# An antibody Fv against Arenimonas glutaredoxin, mutation by mutation

Our target is a glutaredoxin from Arenimonas, possibly just one domain of the protein: MYTTAVCPYCVAAKNFLKSRGAEWEEVRVDLDLEQRRQMMARTQRTSVPQIFVGETHVGGYDELVALDRAGGLKPLLEGQA

Our starting antibody Fv: VH: DVQLQESGPGLVKPSQSLSLTCSVTGYSITREGYWNWIRQFPGNKLEWMGYIISLGTTEYNPSLKNRVSITRDTSKNQFFLKLNSVTAEDTARYYCTRDWDLENYWGQGTLVTVSA VL: DIVMTQSQKFMSTSVGDRVSITCKASQNIYINLAWYQQKPGQSPKLLIYSVEFRHTGVPDRFTGSGSGTDFTLTINNMKSEDLADYFCQQSNSLPLTFGAGTKLELK

Structure prediction before any mutation:
């Protein structure tokens, strides 16, 4: 999960994943340009959060919730195990 | 083609409340993004007043000391600024803005003068 | 609150010049800096975000640099349409804060 220090949507995404029993790794994109460039290159987006499960780009908070409502989140997480 | 337009009274008396509306077209305020109020004083100084996000969460500039509130009406696709107990020092051009991803949109701004 | 200082309120310049506008933060803001342009009678427009990235439609002659507390906006090959007020803005911490602005004028 790509994040910044001031990010209410990141907090919401973390709470959502925690409620589903999922864990995450954070990559801060507000401390230096390297990670900022990486996120932008991988996603074509500038907003945070940006969530990956393995190589699969889930997107931000809205996309995460939509994926779970469609029944796709749990299978995707299990495919990483 | 997202557009933001500020509206409200251009003249407010001291000690009263200032109320402004931001009308949003081309995008739903219930989708991800930061919906801000920013004002510009005579002399060009800019001040961020606060934001509301799609989840309903608000953050305010502490310099406004609880005089400010930002609310929304999702059925009208509008968000609002209320500033209580105004003085002549609150005379400014008030902007509503959206910030998200590569989107940075500003309304044209509305001049609010606080005068007896 | 993080204070953003633009030490030059006015800068006189000529078409074709290379112009550098500085902005200093009162504490480390890492890369959390943006630049805005405001022309008379218009609302501010985003030029640069995260120190160096140009917003959509911004010409290559605008470049941003710096980190930590010291930041610079550079205009290479100054054009008459670049005469405007320029503001820096930090997003490291709330409240979001702006510099007081630098006005570019013709010499």
């Amino acid at each position: 999960m790509y994040t910044t220090a001031v990010c209410p949507y990141c907090v919401a995404a973390k709470n959502f994943l925690k409620s589903r029993g999922a864990e995450w790794e954070e990559v801060r994109v507000d401390l230096d340009l390297e990670q900022r460039r990486q996120m932008m290159a991988r996603t074509q987006r500038t907003s945070v959060p940006q969530i990956f499960v393995g190589e699969t780009h889930v997107g931000g908070y809205d996309e995460l919730v939509a994926l779970d409502r469609a029944g796709g989140l749990k299978p995707l997480l299990e495919g990483q195990a | 083609d997202v557009q933001l337009q500020e509206s409200g009274p251009g003249l407010v008396k001291p000690s009263q409340s200032l109320s402004l509306t931001c009308s949003v077209t081309g995008y739903s305020i219930t989708r991800e993004g930061y919906w801000n109020w920013i004002r510009q004083f005579p002399g060009n100084k800019l001040e961020w007043m606060g934001y509301i996000i799609s989840l309903g969460t608000t953050e305010y500039n502490p310099s406004l000391k609880n005089r400010v509130s930002i609310t929304r009406d999702t059925s009208k696709n509008q968000f609002f600024l209320k500033l209580n107990s105004v003085t002549a020092e609150d005379t400014a051009r008030y902007y509503c803005t959206r910030d998200w991803d590569l989107e940075n949109y500003w309304g044209q701004g509305t001049l609010v003068t606080v005068s007896a | 609150d993080i204070v953003m200082t633009q030490s030059q309120k006015f800068m006189s310049t000529s078409v074709g010049d290379r112009v550098s506008i500085t902005c200093k933060a009162s504490q480390n803001i890492y890369i959390n800096l943006a630049w805005y342009q405001q022309k008379p009678g218009q609302s501010p427009k985003l030029l640069i975000y995260s120190v160096e990235f140009r917003h959509t439609g911004v010409p290559d002659r605008f470049t941003g640099s710096g980190s930590g507390t010291d930041f610079t906006l550079t205009i290479n090959n100054m054009k008459s349409e670049d005469l405007a007020d320029y503001f820096c803005q930090q997003s490291n911490s709330l409240p979001l804060t702006f510099g007081a602005g630098t006005k570019l004028e013709l010499k």

Now for the site. At one end, target residues Pro8, Tyr9, Tyr61 and Asp62 meet CDR-H1 and CDR-H2. In the middle, the loop from Gln44 to Val48 meets CDR-H3. At the other end, VL covers the loop around Asp30 and a helix bearing Leu33, Arg36, Arg37 and Met40.

Numbering runs sequentially along each chain. Antibody residues carry a VH or VL label, and unlabelled residues belong to the target. Every structure and binding outcome here is predicted, not measured. We compare each variant with the best design so far, which we call the reference.

## VH R31K, I53L and D101Y

With these mutations in place, predicted binding is weaker than for the starting design. The variant has no reliable pose, so we can only ask what is given up. VH Arg31 merely grazes the target, while VH Ile53 rests against Pro8 and Tyr9. VH Asp101 forms a salt bridge with Arg45 and hydrogen bonds with Thr46 and Ser47. A bulky, neutral tyrosine plausibly disrupts that network, though it is not tested alone.

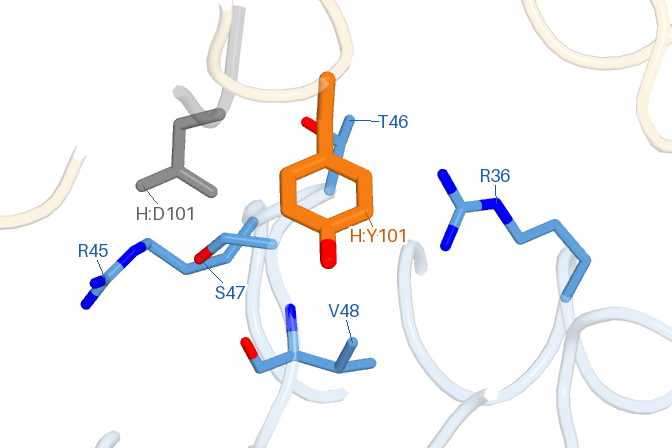
VH D101Y near Arg45, Thr46 and Ser47, with the variant overlaid on the earlier pose; in the close-ups, old side chains are gray, new ones orange and target residues blue. Here and below, any dashes link polar atoms that lie close in one sampled model; the text goes by what most predictions agree on, which may be fewer bonds.

## VH L55I

This CDR-H2 mutation seems inconsequential for predicted binding. Leucine lies against Tyr9 and Tyr61, whereas isoleucine only brushes Ala12 and Tyr61. Close packing here appears dispensable, and we keep the reference.

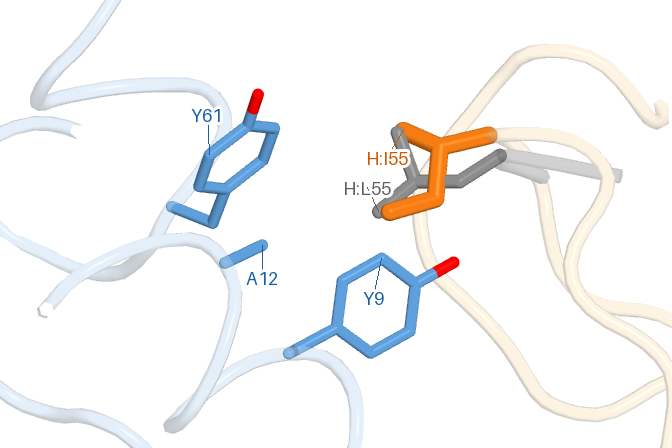
VH L55I beside Tyr9, Ala12 and Tyr61.

## VL F53P

With VL F53P, the Fv likely ranks alongside the reference. The phenylalanine in CDR-L2 covers Leu33, Arg36, Arg37 and Met40, and proline keeps only glancing contact with that helix. The contacts don't explain why this costs so little. We retain phenylalanine.

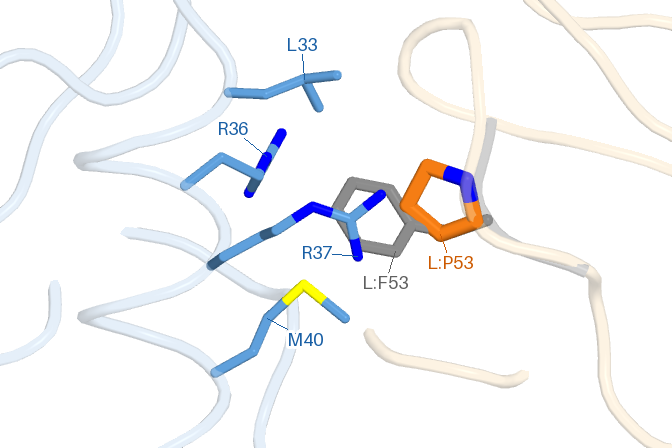
VL F53P facing Leu33, Arg36, Arg37 and Met40.

## VH Y34W, VH D101Q and VL Y30M

With this trio, modelled binding is weaker than for the reference. VH Trp34 keeps Pro8 but loses Tyr9. VH Gln101 still hydrogen bonds to Thr46 and Ser47, but has no charge to pair with Arg45. VL Met30 touches Leu31 as the tyrosine does, although neighbouring contacts rearrange around Asp30. Either VH loss could contribute, and we keep none of these changes.

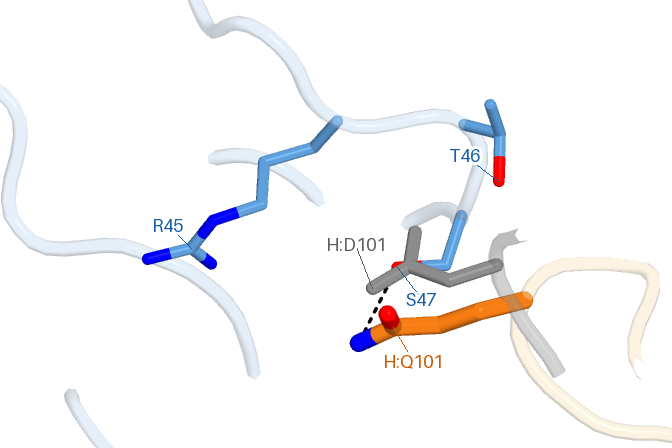
VH D101Q with Arg45, Thr46 and Ser47.

## VL N32H

On its own, this mutation appears highly unfavorable to predicted binding. The asparagine in CDR-L1 hydrogen bonds to the backbone of Asp30, and with histidine the complex cannot be placed with confidence. Perhaps the larger ring cannot make that bond in the space available. Asparagine stays.

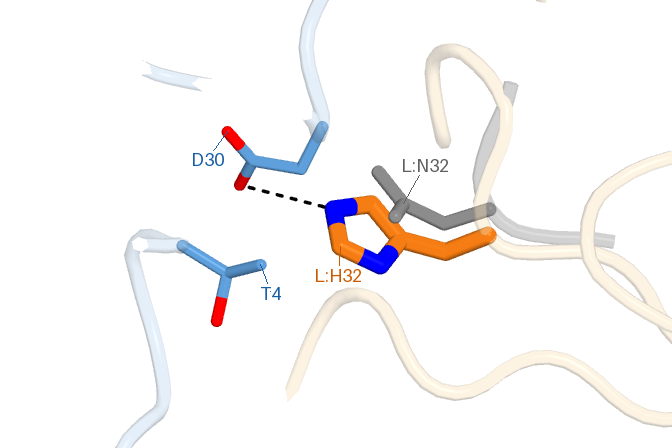
VL N32H near Thr4 and Asp30.

## VH Y34W, VH W100V and VL N32Y

Carrying these mutations, the Fv likely ranks far below the reference. Again, no dependable pose emerges. Valine offers much less surface than VH Trp100, which lies against Tyr9 and Ser47, and VH Tyr34 loses its usual ring too. But VL Asn32 is also replaced by an aromatic residue, which could alone account for the drop. The reference stands.

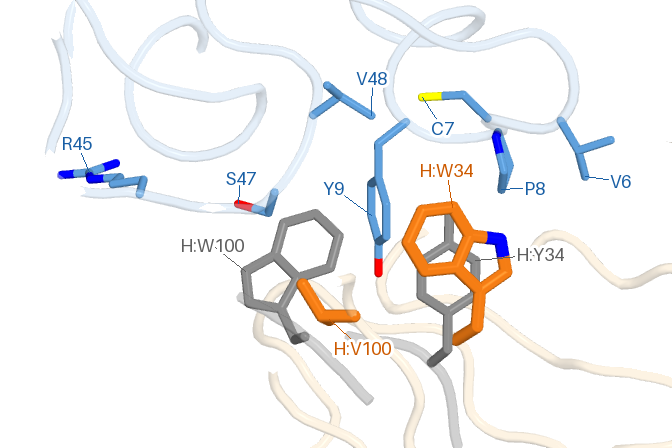
VH Y34W and W100V around Pro8, Tyr9 and Ser47.

## VH R31S, E103D and N104D

With these in place, predicted binding is about the same as for the reference. VH Ser31 skims Tyr9 and gives up the arginine's faint contact with Asp62. The two CDR-H3 positions make no lasting target contact before or after. These side chains seem peripheral, and we leave them as they were.

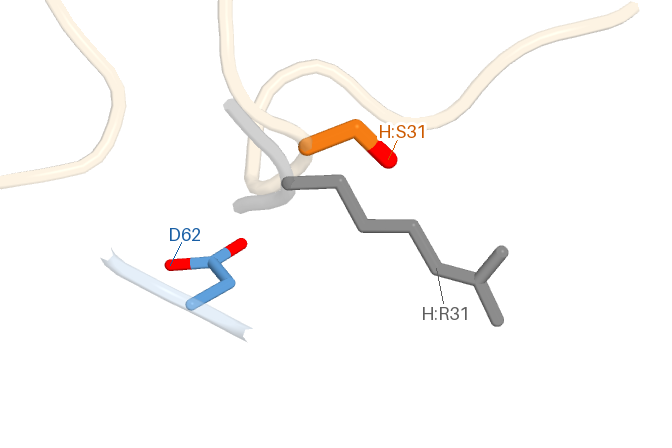
VH R31S near Asp62.

## VH L102K

This CDR-H3 mutation appears favorable to predicted binding. Leucine simply rests against Thr46. Lysine keeps that contact and adds a hydrogen bond to the backbone of Gln44. Its long aliphatic stem and amino tip seem well suited to doing both jobs, enough to outweigh VH Asp101 losing its side-chain contacts with Ser47. This variant becomes the reference.

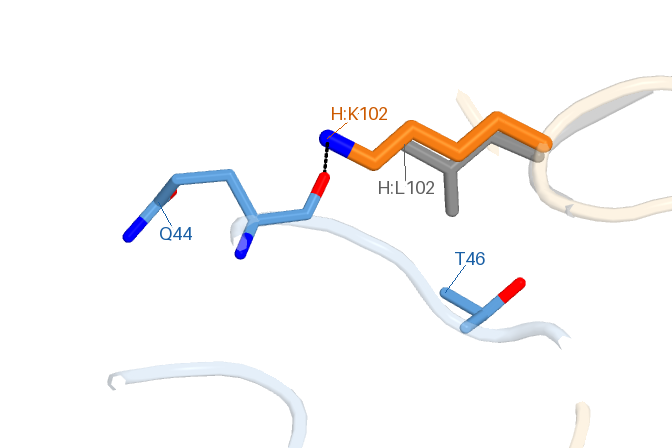
VH L102K alongside Gln44 and Thr46.

## VL I31L, E52Q and L94H

With these mutations, the Fv likely ranks below the new reference. VL Leu31 gains a backbone hydrogen bond with Asp30 but loses Leu31 and Arg36 on the target, and VL Asn32 shifts from the backbone of Asp30 to its side chain. VL Gln52 keeps Leu33 but forfeits the salt bridge with Arg37. VL His94 still touches Val6. Lost packing and lost charge are both plausible causes, and nothing carries forward.

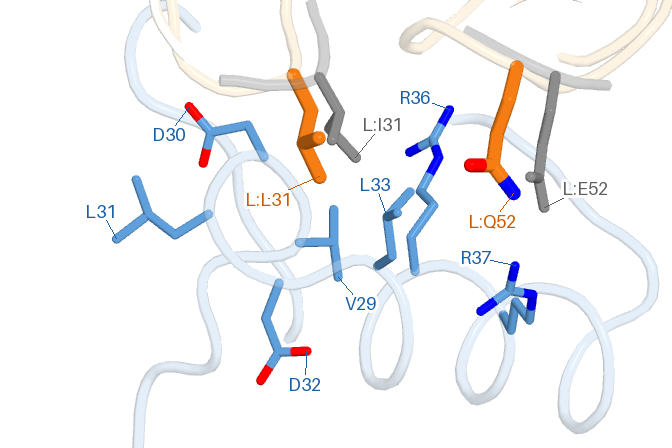
VL I31L and E52Q along the stretch from Val29 to Arg37.

## VH D101S and VL Y49M

With this pair, computed binding is weaker than for the reference. VH Ser101 retains hydrogen bonds involving the Thr46 backbone, but loses the Thr46 side-chain bond and the contact with Arg45. VH Lys102 also slips off Thr46. In the framework, VL Met49 keeps Thr46 but loses Met40. A looser hold on the central loop may be responsible, and we discard both mutations.

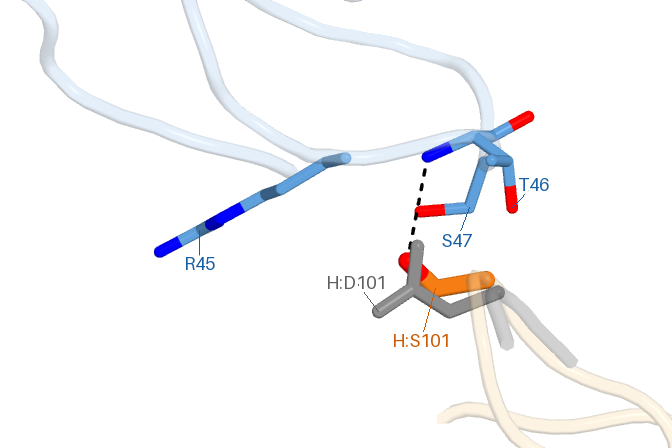
VH D101S with Arg45, Thr46 and Ser47.

## VH Y51W and VL Y49E

Together, these mutations appear favorable to predicted binding. In CDR-H2, the larger ring of VH Trp51 turns a glancing contact with Pro8 into real packing. VL Glu49 gives up Met40, keeps Thr46 and forms a salt bridge with Arg36. Both make chemical sense, an aromatic face against proline and an acid beside arginine, but we cannot divide the credit. Both enter the reference.

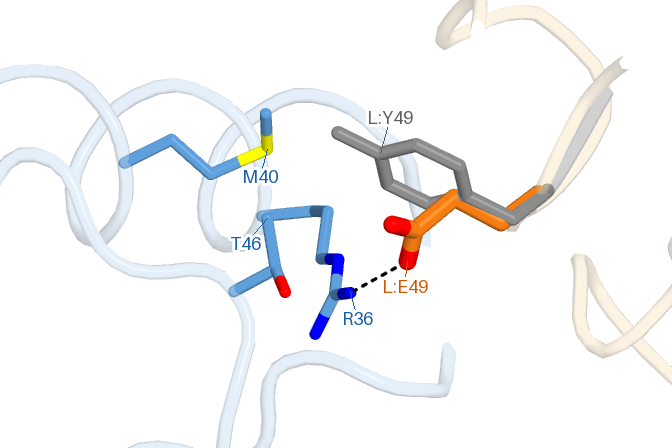
VL Y49E among Arg36, Met40 and Thr46.

## VH W51Y, VH S54Y and VL S50I

With these mutations, the Fv likely ranks far below the reference. The restored VH Tyr51 still contacts Pro8. VH Tyr54 leans on Tyr9 but loses the hydrogen bonds that serine makes to it, including the one from its own backbone, perhaps because the ring is too bulky. VL Ile50 replaces a hydrogen bond to Arg36 with packing, and the VL Glu49 salt bridge disappears. The cause is unresolved, and the reference stands.

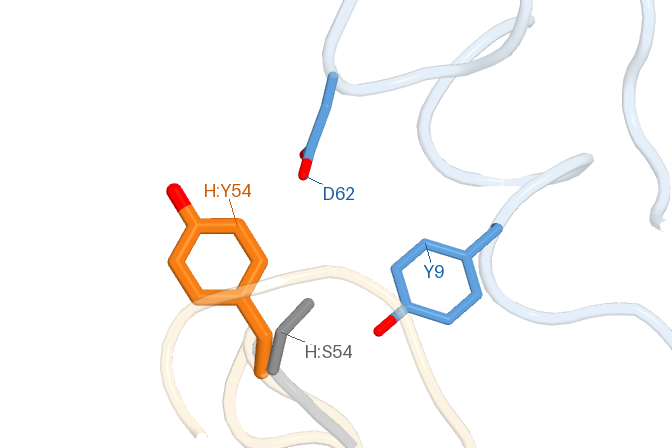
VH S54Y near Tyr9 and Asp62.

## VH E59D

With the shorter acid in CDR-H2, predicted binding is about the same as for the reference. Glutamate makes no steady target contact. Aspartate just grazes Pro8, while VH Ile53 loses its contact there. The exchange seems to offer nothing, so glutamate stays.

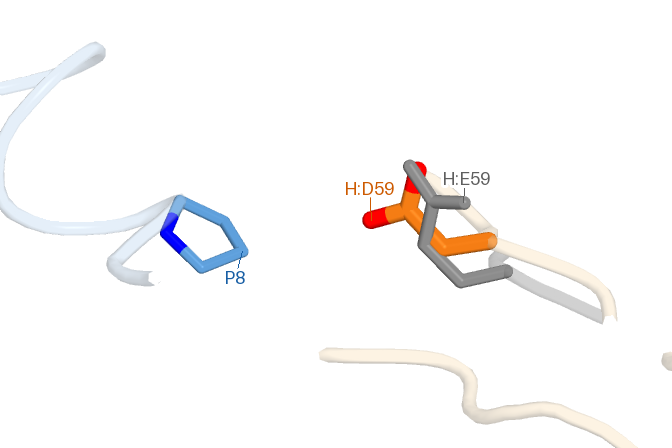
VH E59D near Pro8.

## VL S50M

This CDR-L2 mutation seems inconsequential for predicted binding. Methionine lies against Arg36 instead of hydrogen bonding to it, and both VL Ile31 and VL Glu49 lose their interactions with that arginine. Notice that VL S50I came with the same losses. They are therefore unlikely to explain that variant's large drop alone, and the Arg36 salt bridge looks replaceable. We retain serine.

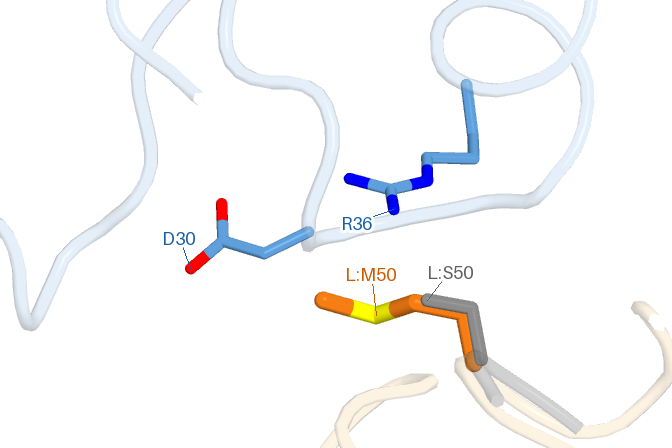
VL S50M near Asp30 and Arg36.

## VL E52Y

With VL E52Y, the Fv likely ranks below the reference. Tyrosine keeps the CDR-L2 contact with Leu33 but cannot form the salt bridge with Arg37, and VL Ile31 loses Leu31 and Leu33. The variant containing VL E52Q also lacks this bridge and also falls behind, which suggests that the charge matters. Glutamate stays.

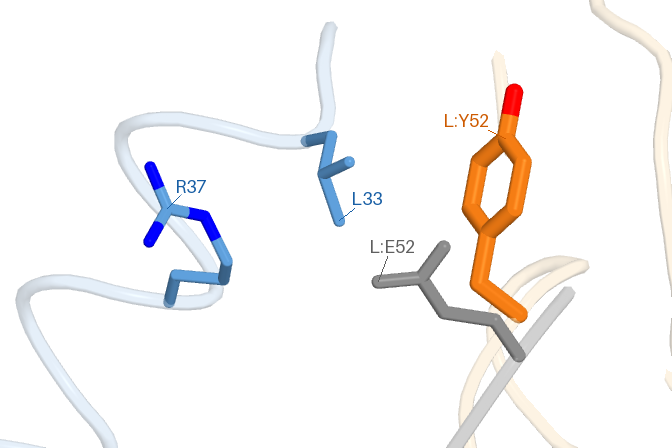
VL E52Y facing Leu33 and Arg37.

## VH I53L, S54A and D101N

With these in place, modelled binding is far weaker than for the reference. VH Leu53 preserves the contacts with Pro8 and Tyr9. VH Ala54 keeps its backbone hydrogen bond to Tyr9 but loses the hydroxyl's, and VH Leu55 comes off Tyr9. VH Asn101 loses its charge, the Ser47 contact and the bond to the Thr46 side chain. Earlier replacements of VH Asp101 make it a suspect, though never an isolated one. We keep the reference.

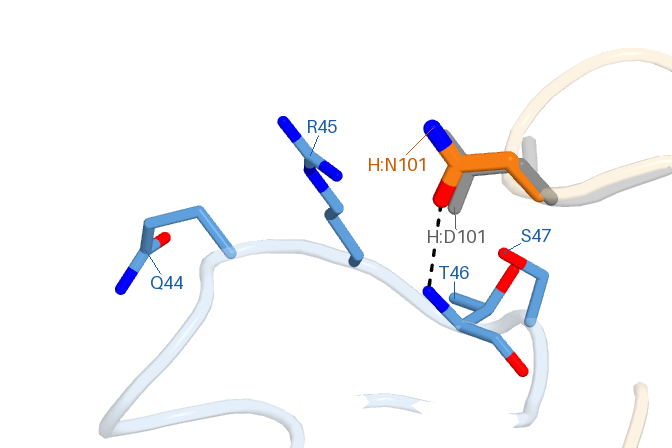
VH D101N beside the loop from Gln44 to Ser47.

## VH E32I, W35L and S54I

Together, these mutations appear favorable to predicted binding. In CDR-H1, VH Glu32 hydrogen bonds to the backbone of Tyr61 and Asp62, but holds its negative charge close to Asp62 and Glu63. Isoleucine sacrifices the hydrogen bonds and keeps the packing against Tyr9, Tyr61 and Asp62, plausibly relieving repulsion.

VH Ile54 keeps the backbone bond to Tyr9 and adds nonpolar contact, so the serine hydroxyl is evidently not essential. VH position 35 makes no steady target contact either way. We cannot single out a cause, and all three enter the reference.

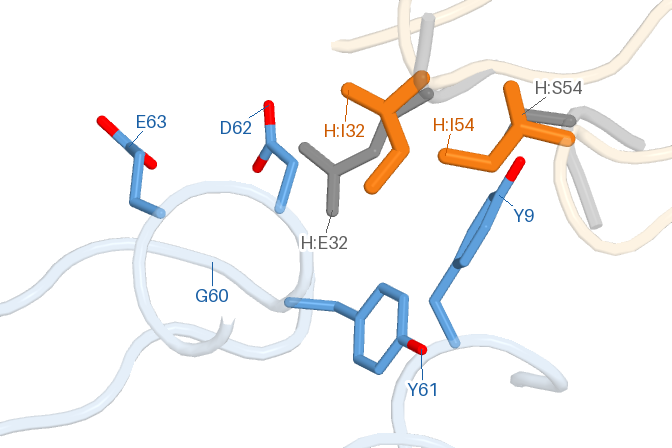
VH E32I and S54I with Tyr9, Tyr61, Asp62 and Glu63.

## VL N92R

With VL N92R, the Fv likely ranks alongside the reference. The asparagine in CDR-L3 only brushes Ala5 and Val6. Arginine brings a positive charge near Arg28, with no evident penalty, perhaps because it lies at the rim. Asparagine stays.

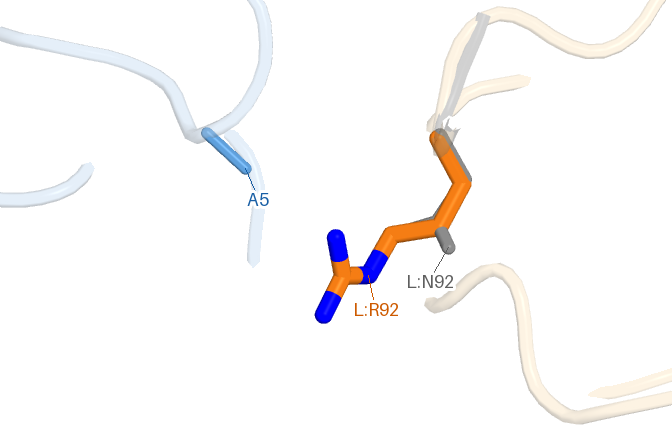
VL N92R near Ala5.

## The resulting design and what the target wants

The best design carries VH E32I, W35L, Y51W, S54I and L102K, together with VL Y49E. It is predicted to bind far better than the starting Fv, with a confidently modelled interface.

Its sequence is: VH: DVQLQESGPGLVKPSQSLSLTCSVTGYSITRIGYLNWIRQFPGNKLEWMGWIIILGTTEYNPSLKNRVSITRDTSKNQFFLKLNSVTAEDTARYYCTRDWDKENYWGQGTLVTVSA VL: DIVMTQSQKFMSTSVGDRVSITCKASQNIYINLAWYQQKPGQSPKLLIESVEFRHTGVPDRFTGSGSGTDFTLTINNMKSEDLADYFCQQSNSLPLTFGAGTKLELK

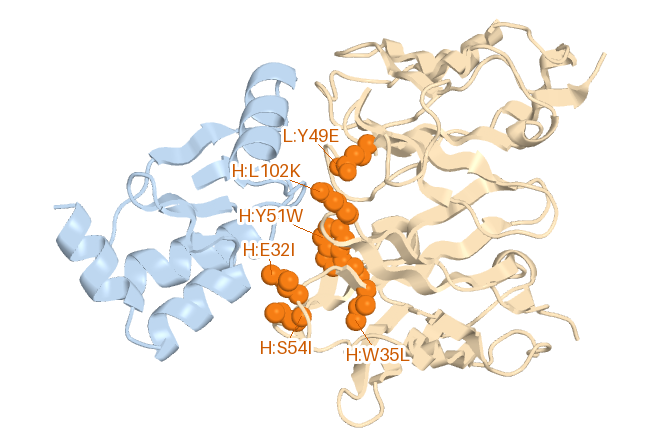
The final complex, with the target pale blue, the Fv pale orange and side chains that differ from the start as orange spheres.

So what do the predictions favor? Around Pro8, Tyr9 and Tyr61, they favor a largely nonpolar surface: aromatic rings at VH 34, 51 and 100, and isoleucines at VH 32, 53 and 54, with the backbone hydrogen bonds to Tyr9 preserved. An acid beside Asp62 and Glu63, or a large ring at VH 54, looks best avoided. These preferences come from combined mutations, so hold them loosely.

At the central loop, the predictions favor polar groups that reach the target's backbone. VH Lys102 is the only gain traced to a single mutation, and every variant that replaces VH Asp101 fares worse, albeit always alongside other changes.

On the VL side, they favor a small amide at position 32 to bond with Asp30, and glutamate at 52 to pair with Arg37. Avoid rings at either position. VL Glu49 suits Arg36, although its salt bridge appears optional. VL 50, 53 and 92 and VH 55 and 59 tolerate the single substitutions tried, with no predicted gain in binding.